# A minibinder for an Algoriphagus OmpA family protein

The starting design is a 94-residue minibinder that uses both helices and strands to meet its target, an OmpA family protein from Algoriphagus (possibly a single domain of it).

Target sequence: MSNFLKKNPGVRVEIKGYADELGPEDYNMKLSENRAKSVYDILVASGVDASRLSYKGYGEDTSANKSSADARQMARRASFEVK

Starting design: QKKKKKKKKPNEEEIEELLEEFAELVADVVKEILANGGVSEETLDALKKRLAEIDAEEDVVFYVQFKSNWVEVGIKIRDEDGDDFSLTIEIKIQ

Co-folded model of the target and the binder:
């Protein structure tokens, strides 16, 4: 916790969008970018500093496709630890 | 696996609402990280409370995961075929 909470002026936030829908790659790229942009727009409207915020669509998540079981487990916990 | 699920194709409009809820949910976390370079216990407790209040169906998953030097916050929405898609916000400390 203390190391993680240490002030760091280089902190940036990047919003990554993914889409694994059936369809052509350019459809998934567009969809993923639109989803990331929707979140970006809301964060900026909420007062997040846009100069330190970025978004990008990555389309299909090719190498981490099998992490959905892990994500379900974490969501059931819906909790987190701060060290 | 992809044949186990039925359909519950909540679509476009519902996904947009979920993305809006997700963004509002994490906005305080992002603001604090950018302002202070970290996240307080108070902000994390508020996030836990809001996650517990979200009336999300089983097709929607919000999660927060802490790593050694960064935080991952995300949402997963399953489509009607049981396939997942995800949106991940990755916050890195340089």
């Amino acid at each position: 916790m203390s190391n993680f909470l240490k002030k760091n002026p280089g902190v940036r936030v990047e919003i990554k969008g993914y889409a694994d829908e059936l369809g052509p790659e350019d459809y998934n790229m567009k969809l993923s970018e639109n989803r990331a942009k929707s979140v970006y727009d809301i964060l900026v409207a909420s007062g997040v500093d846009a100069s330190r915020l970025s978004y990008k669509g990555y389309g299909e998540d090719t190498s981490a496709n099998k992490s959905s079981a892990d994500a379900r487990q974490m969501a059931r916990r819906a909790s987190f630890e701060v060290k | 696996q992809k044949k186990k699920k039925k359909k519950k194709k909540p679509n476009e409009e519902e996904i947009e609402e979920l993305l809006e809820e997700f963004a509002e949910l994490v906005a305080d976390v992002v603001k604090e990280i950018l302002a202070n370079g970290g996240v307080s216990e108070e902000t994390l407790d508020a996030l836990k409370k809001r996650l517990a209040e979200i009336d999300a169906e089983e097709d929607v998953v919000f999660y927060v995961q802490f790593k050694s030097n960064w935080v991952e916050v995300g949402i997963k929405i399953r489509d009607e075929d049981g396939d997942d898609f995800s949106l991940t916000i990755e916050i890195k400390i340089q």

Binder helix 1 lays L19, E20 and A23 along the target helix bearing R35, V39 and I42, and continues to L34, which meets target V11, V13 and R52. In binder strand 3, I89 and I91 cover target I15 and V13, and E90 forms a salt bridge with target K16. Helix 2 and strand 1 gather around target F80.

Nothing here has been assayed: all structures and effects on binding are model predictions. In each round, a script applies several mutations to the incumbent, the best design so far. Mutations always refer to the binder.

## The helices and the rim of the interface

Round 1's I15L+A23K+N36Q+I89R variant is dropped: it is predicted to bind far worse than the starting design. It cannot be placed reliably on the target, so only the old contacts offer clues. Binder A23 sits against target V39 and I42, and binder I89 against target I15 and V39. Burying long, charged side chains among these hydrophobic residues is a likely cost, though neither mutation is tested alone.

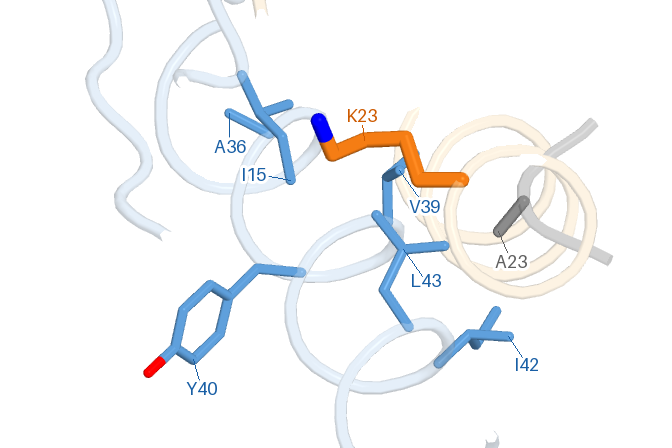
A23K near target V39, I42 and L43, with the variant laid onto the earlier pose, the old side chain in gray, the new one in orange and target residues in blue. Only one of the repeated predictions is pictured each time, with dashes for its possible hydrogen bonds; some don't hold up in repeat predictions, and the text doesn't count them.

Against the target, round 2's L44I+L47N+R78V+T88I variant is predicted to perform on par with the incumbent, which stays. The binder shifts, and its positions 44, 47 and 64 lose touch with target F80. In strand 3, I88 finds target Y18, where threonine only grazed target K16. Either these changes offset each other or the contacts around target F80 contribute little.

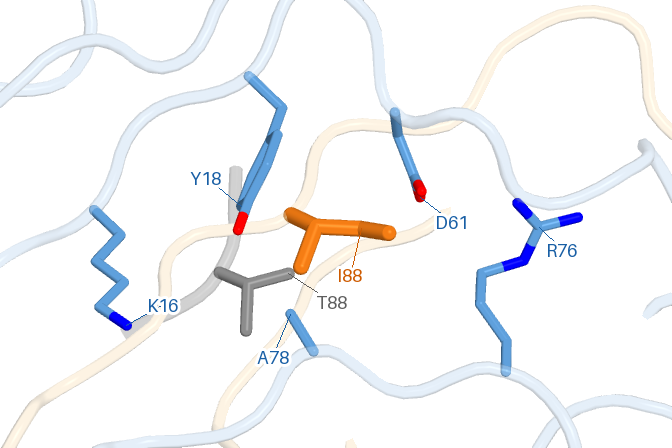
T88I with target K16, Y18 and D61.

In round 3, Y63R+N69V+K76N+Q94L keeps predicted binding steady and is not carried forward. Positions 63 and 69 give up faint contacts with target A75 and F4, while N76 brushes target R72. At the binder's C-terminus, L94 hydrogen-bonds through its backbone to target N8. All four original residues are marginal to the interface, which may explain the tolerance.

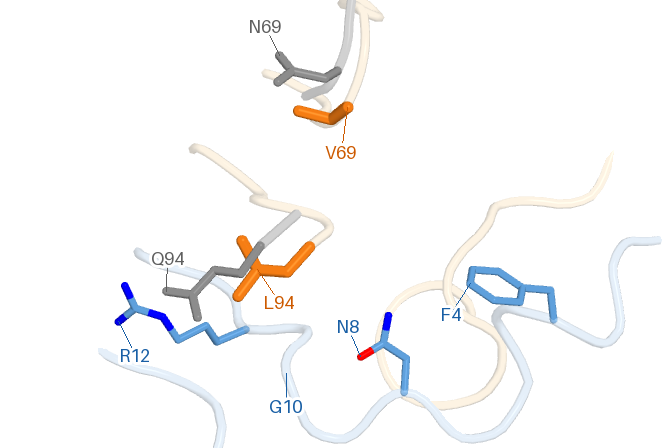
Q94L and N69V with target F4, N8, G10 and R12.

The E20D+E24M+N36S variant of round 4 brings no predicted gain or loss and is set aside. On helix 1, the shorter D20 still rests on target I42, and M24 only skims that residue, as the glutamate did. In the altered pose, binder L19 leaves target V39 while binder K92 pairs its backbone with target R12. The added hydrophobic side chain seems to find little to cover.

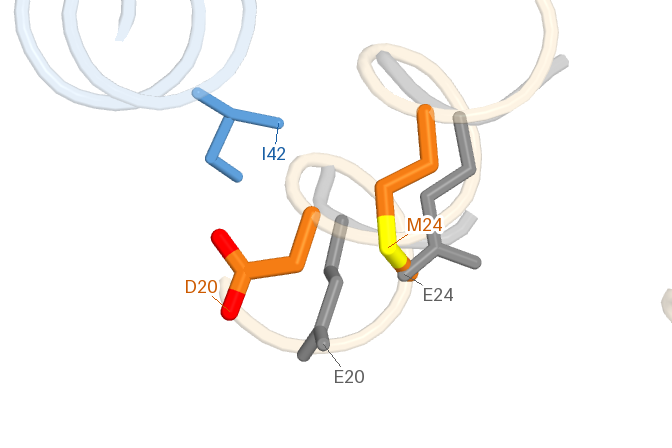
E20D and E24M beside target I42, with the old binder laid onto the new pose.

## Strand 3 and the edge of the target's sheet

In round 5, the K48H+F62L+E90A variant is modelled as level with the incumbent and is not kept. Position 48 on helix 2 moves from target F80 to A75. A90 cannot form the salt bridge to target K16, but still touches that residue and makes a backbone hydrogen bond with target E14. Binder K92 again pairs with target R12, so strand pairing may compensate for the lost charge pair.

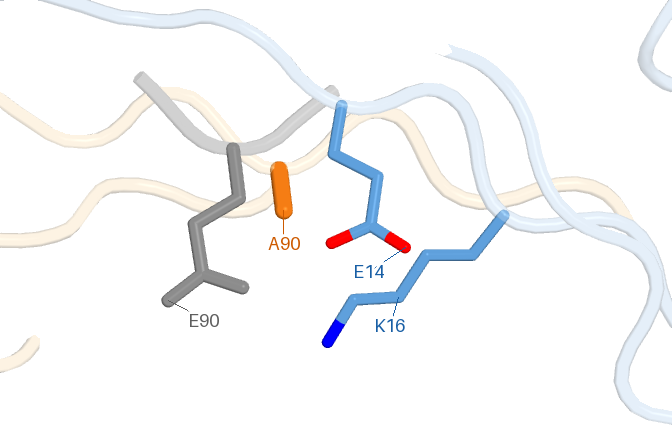
E90A with target E14 and K16.

In round 6, K48I+F85R+I93L lowers predicted binding and is discarded. No dependable pose emerges. In the incumbent, F85 lies lightly against target D20, E21 and R35, and I93 meets target N8 and V11. An arginine near target R35 could be repelled, but two acidic residues are also close, so the cause remains unclear.

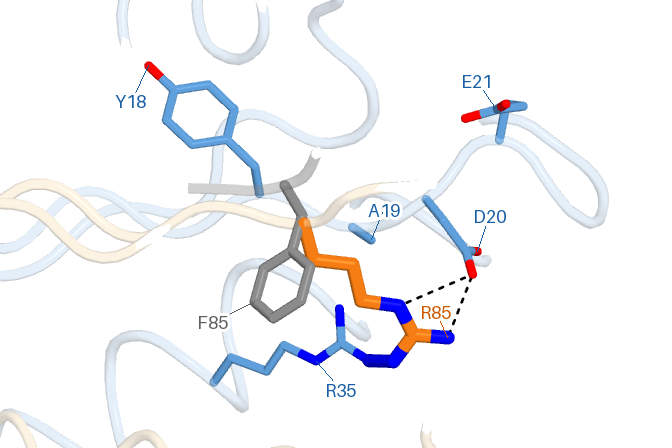
F85R with target D20, E21 and R35.

Round 7's K2N+D84I+T88V variant is a keeper: it is predicted to bind better and becomes the incumbent. Two glancing contacts on strand 3 become backbone hydrogen bonds, I84 with target D20 and V88 with target K16. Isoleucine and valine favor extended strands, and replacing D84 removes a negative charge near target D20, so the binder plausibly extends the target's sheet more readily. Binder E12 also gains a salt bridge to target R35, while N2 stays off the interface.

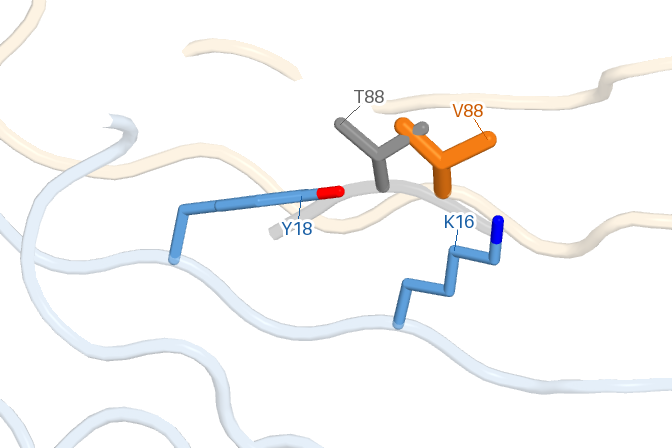
T88V with target K16 and Y18.

Against the target, round 8's Q65D+E90T+Q94N variant is computed to match the new incumbent, which remains. T90 keeps the backbone bond to target E14, shedding both the attraction to target K16 and the like-charge contact with E14. Those effects may cancel. N94 loses a backbone bond to target G10 at no evident net cost.

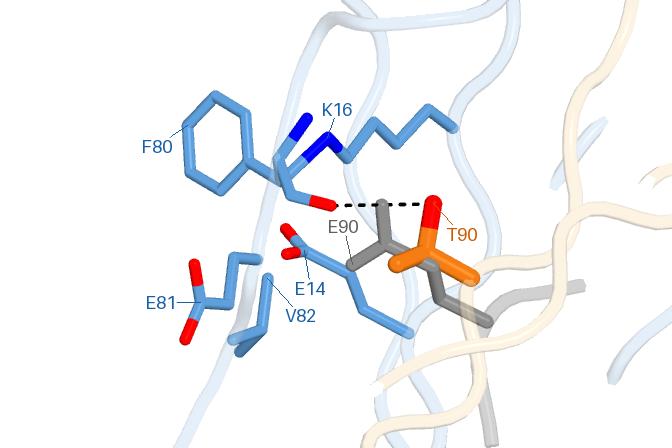
E90T with target E14, K16 and F80.

In round 9, K31F+S86Y+E90Y reduces predicted binding and is rejected. F31 on helix 1 still lies over target S46, G47 and V48 but cannot donate lysine's hydrogen bond to the S46 backbone. Y86 contacts target Y18 and D61, yet its backbone bond to Y18 disappears, as does the one from binder I84 to target D20. Y90 forfeits the salt bridge to target K16. The new aromatic contacts apparently do not repay the lost polar ones.

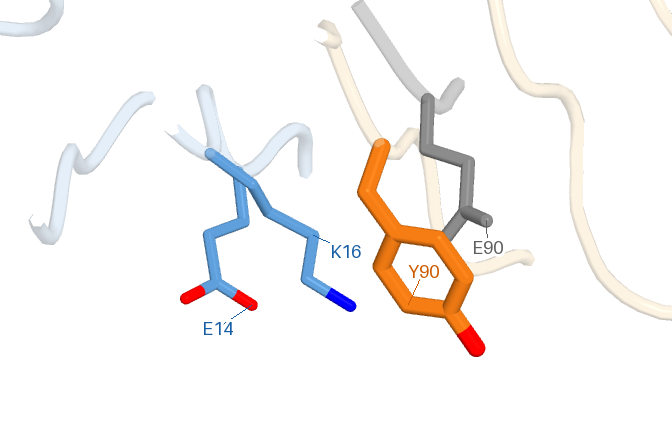
E90Y with target E14 and K16.

The E16H+V39A+L87M variant of round 10 shows neither gain nor loss in predicted binding and is left behind. Binder L87 already nestles against target I15 and V39; the longer, flexible methionine keeps both and reaches target R35 and A36. The other two positions hardly engage the target. This site seems to accept either hydrophobic side chain.

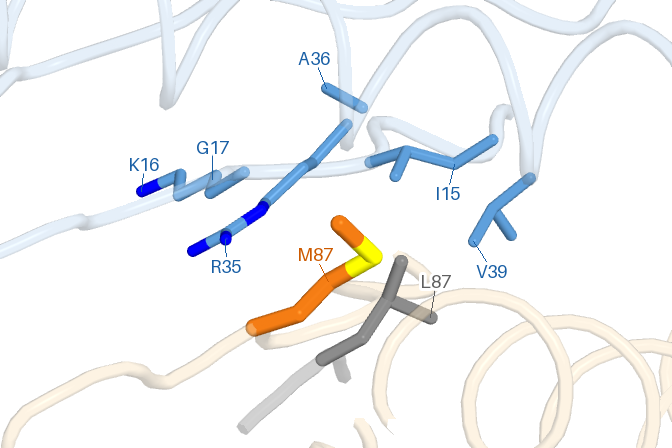
L87M among target I15, R35, A36 and V39.

## Helix 1 and the face of the binder's sheet

In round 11, the E16A+F66V+Q94H variant is predicted to perform worse than the incumbent and is dropped. A16 settles on target I42 and L43 in a shifted pose that separates binder L19 from target V39, binder L34 from target R52 and binder I89 from target I15. H94 loses the bond to target G10, but round 8 tolerates that loss, so the wider displacement is the likelier cause.

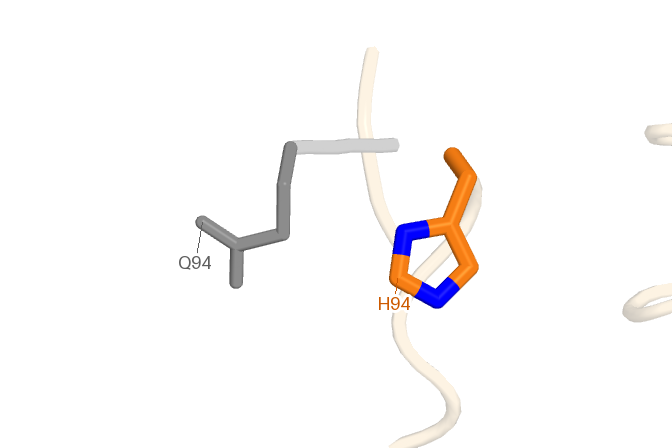
Q94H, with the old binder laid onto the new pose and no target residue close enough to draw.

In round 12, A23M+A27L+E72W lowers modelled binding, so the incumbent stands. Both alanines face the target helix. M23 now meets target S38 and V39, and L27 takes up target I42 and L43, while W72 reaches target F80. Binder E12 loses its salt bridge to target R35, and binder E20 and V30 lose packing. Larger side chains probably push helix 1 out of its close fit.

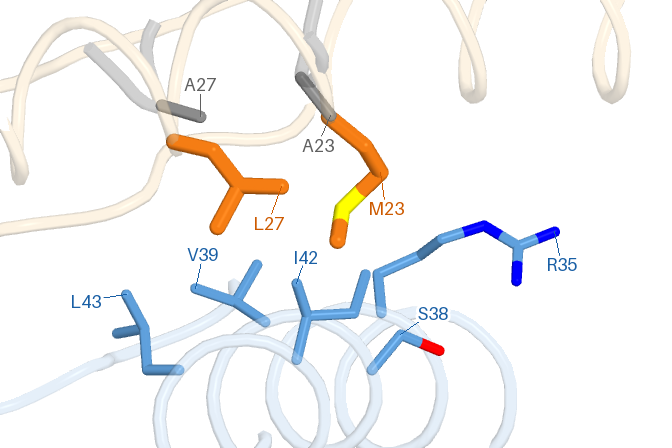
A23M and A27L with target S38, V39, I42 and L43, the old binder laid onto the new pose.

Round 13's E72F+V88L+I93T variant is a predicted draw and is not adopted. L88 retains the backbone bond to target K16, so that pairing does not require valine. F72 on strand 2 picks up target M74, and T93 touches target V11 as well as N8. The extra contacts bring no evident benefit.

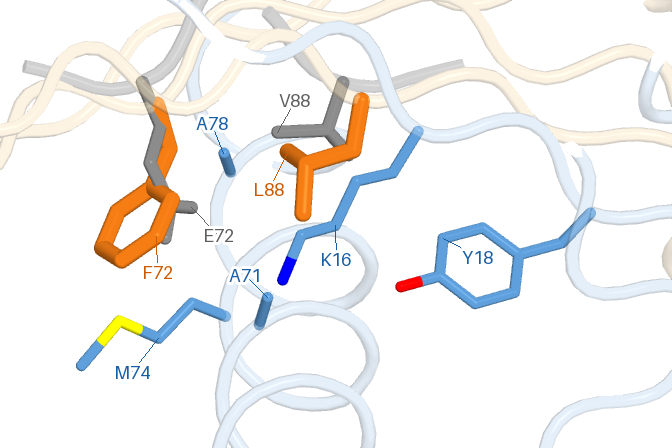
V88L and E72F with target K16, Y18 and M74.

## Helix 1 and the ends of strand 3

Against the target, round 14's L34R+G37N+V39H+D83K variant is predicted to outperform the incumbent and replaces it. At the start of strand 3, K83 lies against target Y27, and another negative charge near target D20 is gone. R34 keeps contact with target V11 but releases V13 and R52, while binder A23 and V26 close onto target L43. Loop residues N37 and H39 make no lasting contact. The charge reversal is a plausible contributor, but cannot be separated from the resettling of helix 1.

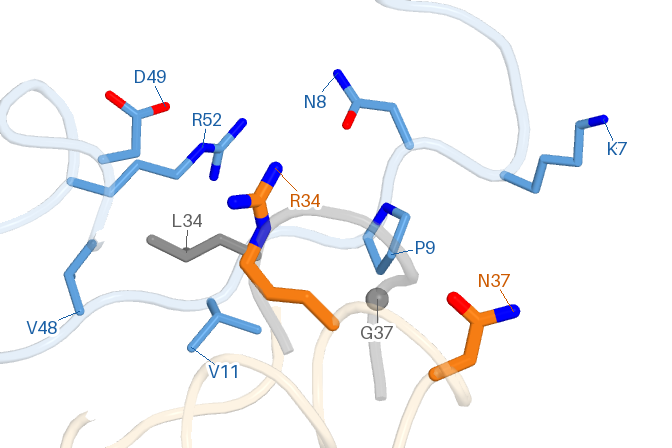
L34R and G37N with target N8, V11 and R52.

In round 15, L19Y+A27V+K31F sharply lowers predicted binding and is discarded. Y19 spans target R35 and V39, but V27 and F31 now meet target M1 and F4, at the N-terminus. Binder V26 parts from target L43, and binder K83 from target Y27. As in round 12, added bulk on this face of helix 1 appears to disturb the fit, even though it is largely hydrophobic.

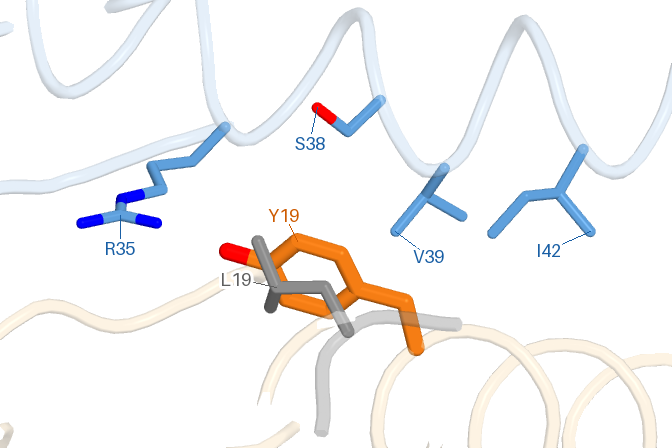
L19Y with target R35, S38, V39 and I42.

The Y63W+I89V+K92E variant of round 16 is kept: it is predicted to bind better than the incumbent. E92 preserves the backbone bond to target R12 while removing a positive charge beside it, which likely relieves repulsion. The smaller V89 still covers target I15, and position 63 moves from target M74 to Q73. Binder K83 gains a salt bridge to target D20 and hydrogen bonds to its backbone and to target N28. No single mutation can be given the credit.

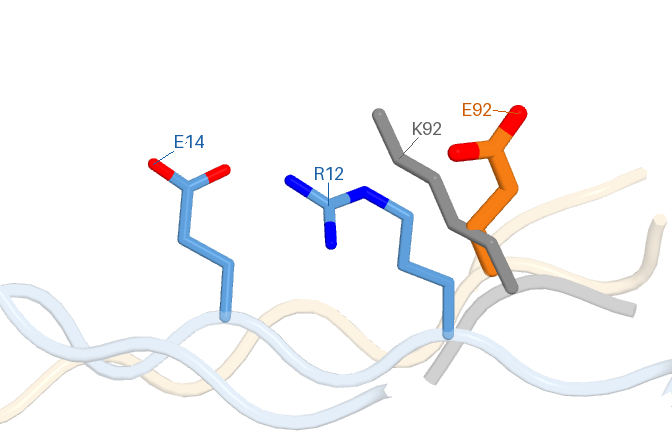
K92E with target R12 and E14.

## The whole interface

The round 16 design is the best overall, with a confidently modelled interface and far better predicted binding than the start. It carries K2N+D84I+T88V, L34R+G37N+V39H+D83K and Y63W+I89V+K92E.

Final design: QNKKKKKKKPNEEEIEELLEEFAELVADVVKEIRANNGHSEETLDALKKRLAEIDAEEDVVFWVQFKSNWVEVGIKIRDEDGKIFSLVVEIEIQ

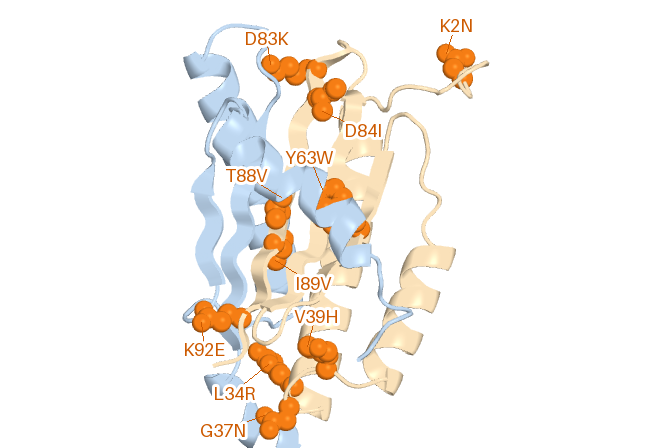
The final complex, with the target in pale blue, the binder in pale orange and side chains that differ from the start as orange spheres.

## What this target wants from a binder

The predictions favor a strand that extends the target's sheet. Binder positions 84, 86, 88, 90, 92 and 94 pair backbones with target D20, Y18, K16, E14, R12 and G10, respectively. Between them, hydrophobic residues at 85, 87, 89 and 91 cover target R35, V39, I15 and V13. Leucine or methionine fits at 87, valine or leucine at 88, and valine or isoleucine at 89.

They also favor matched charges: lysine at 83 and an uncharged strand former at 84 near target D20, glutamate at 92 beside target R12, and glutamate at 12 facing target R35. The salt bridge from position 90 appears dispensable.

On helix 1, the favored pattern is alanine at 23 and 27, with binder L19, F22 and V26 against target V39 and L43. Since mutations come in groups, the cautions are inferences: avoid bulk at 23 and 27, phenylalanine at 31, charges at 23 or 89, and changes that trade the strand's backbone pairing for side-chain contact.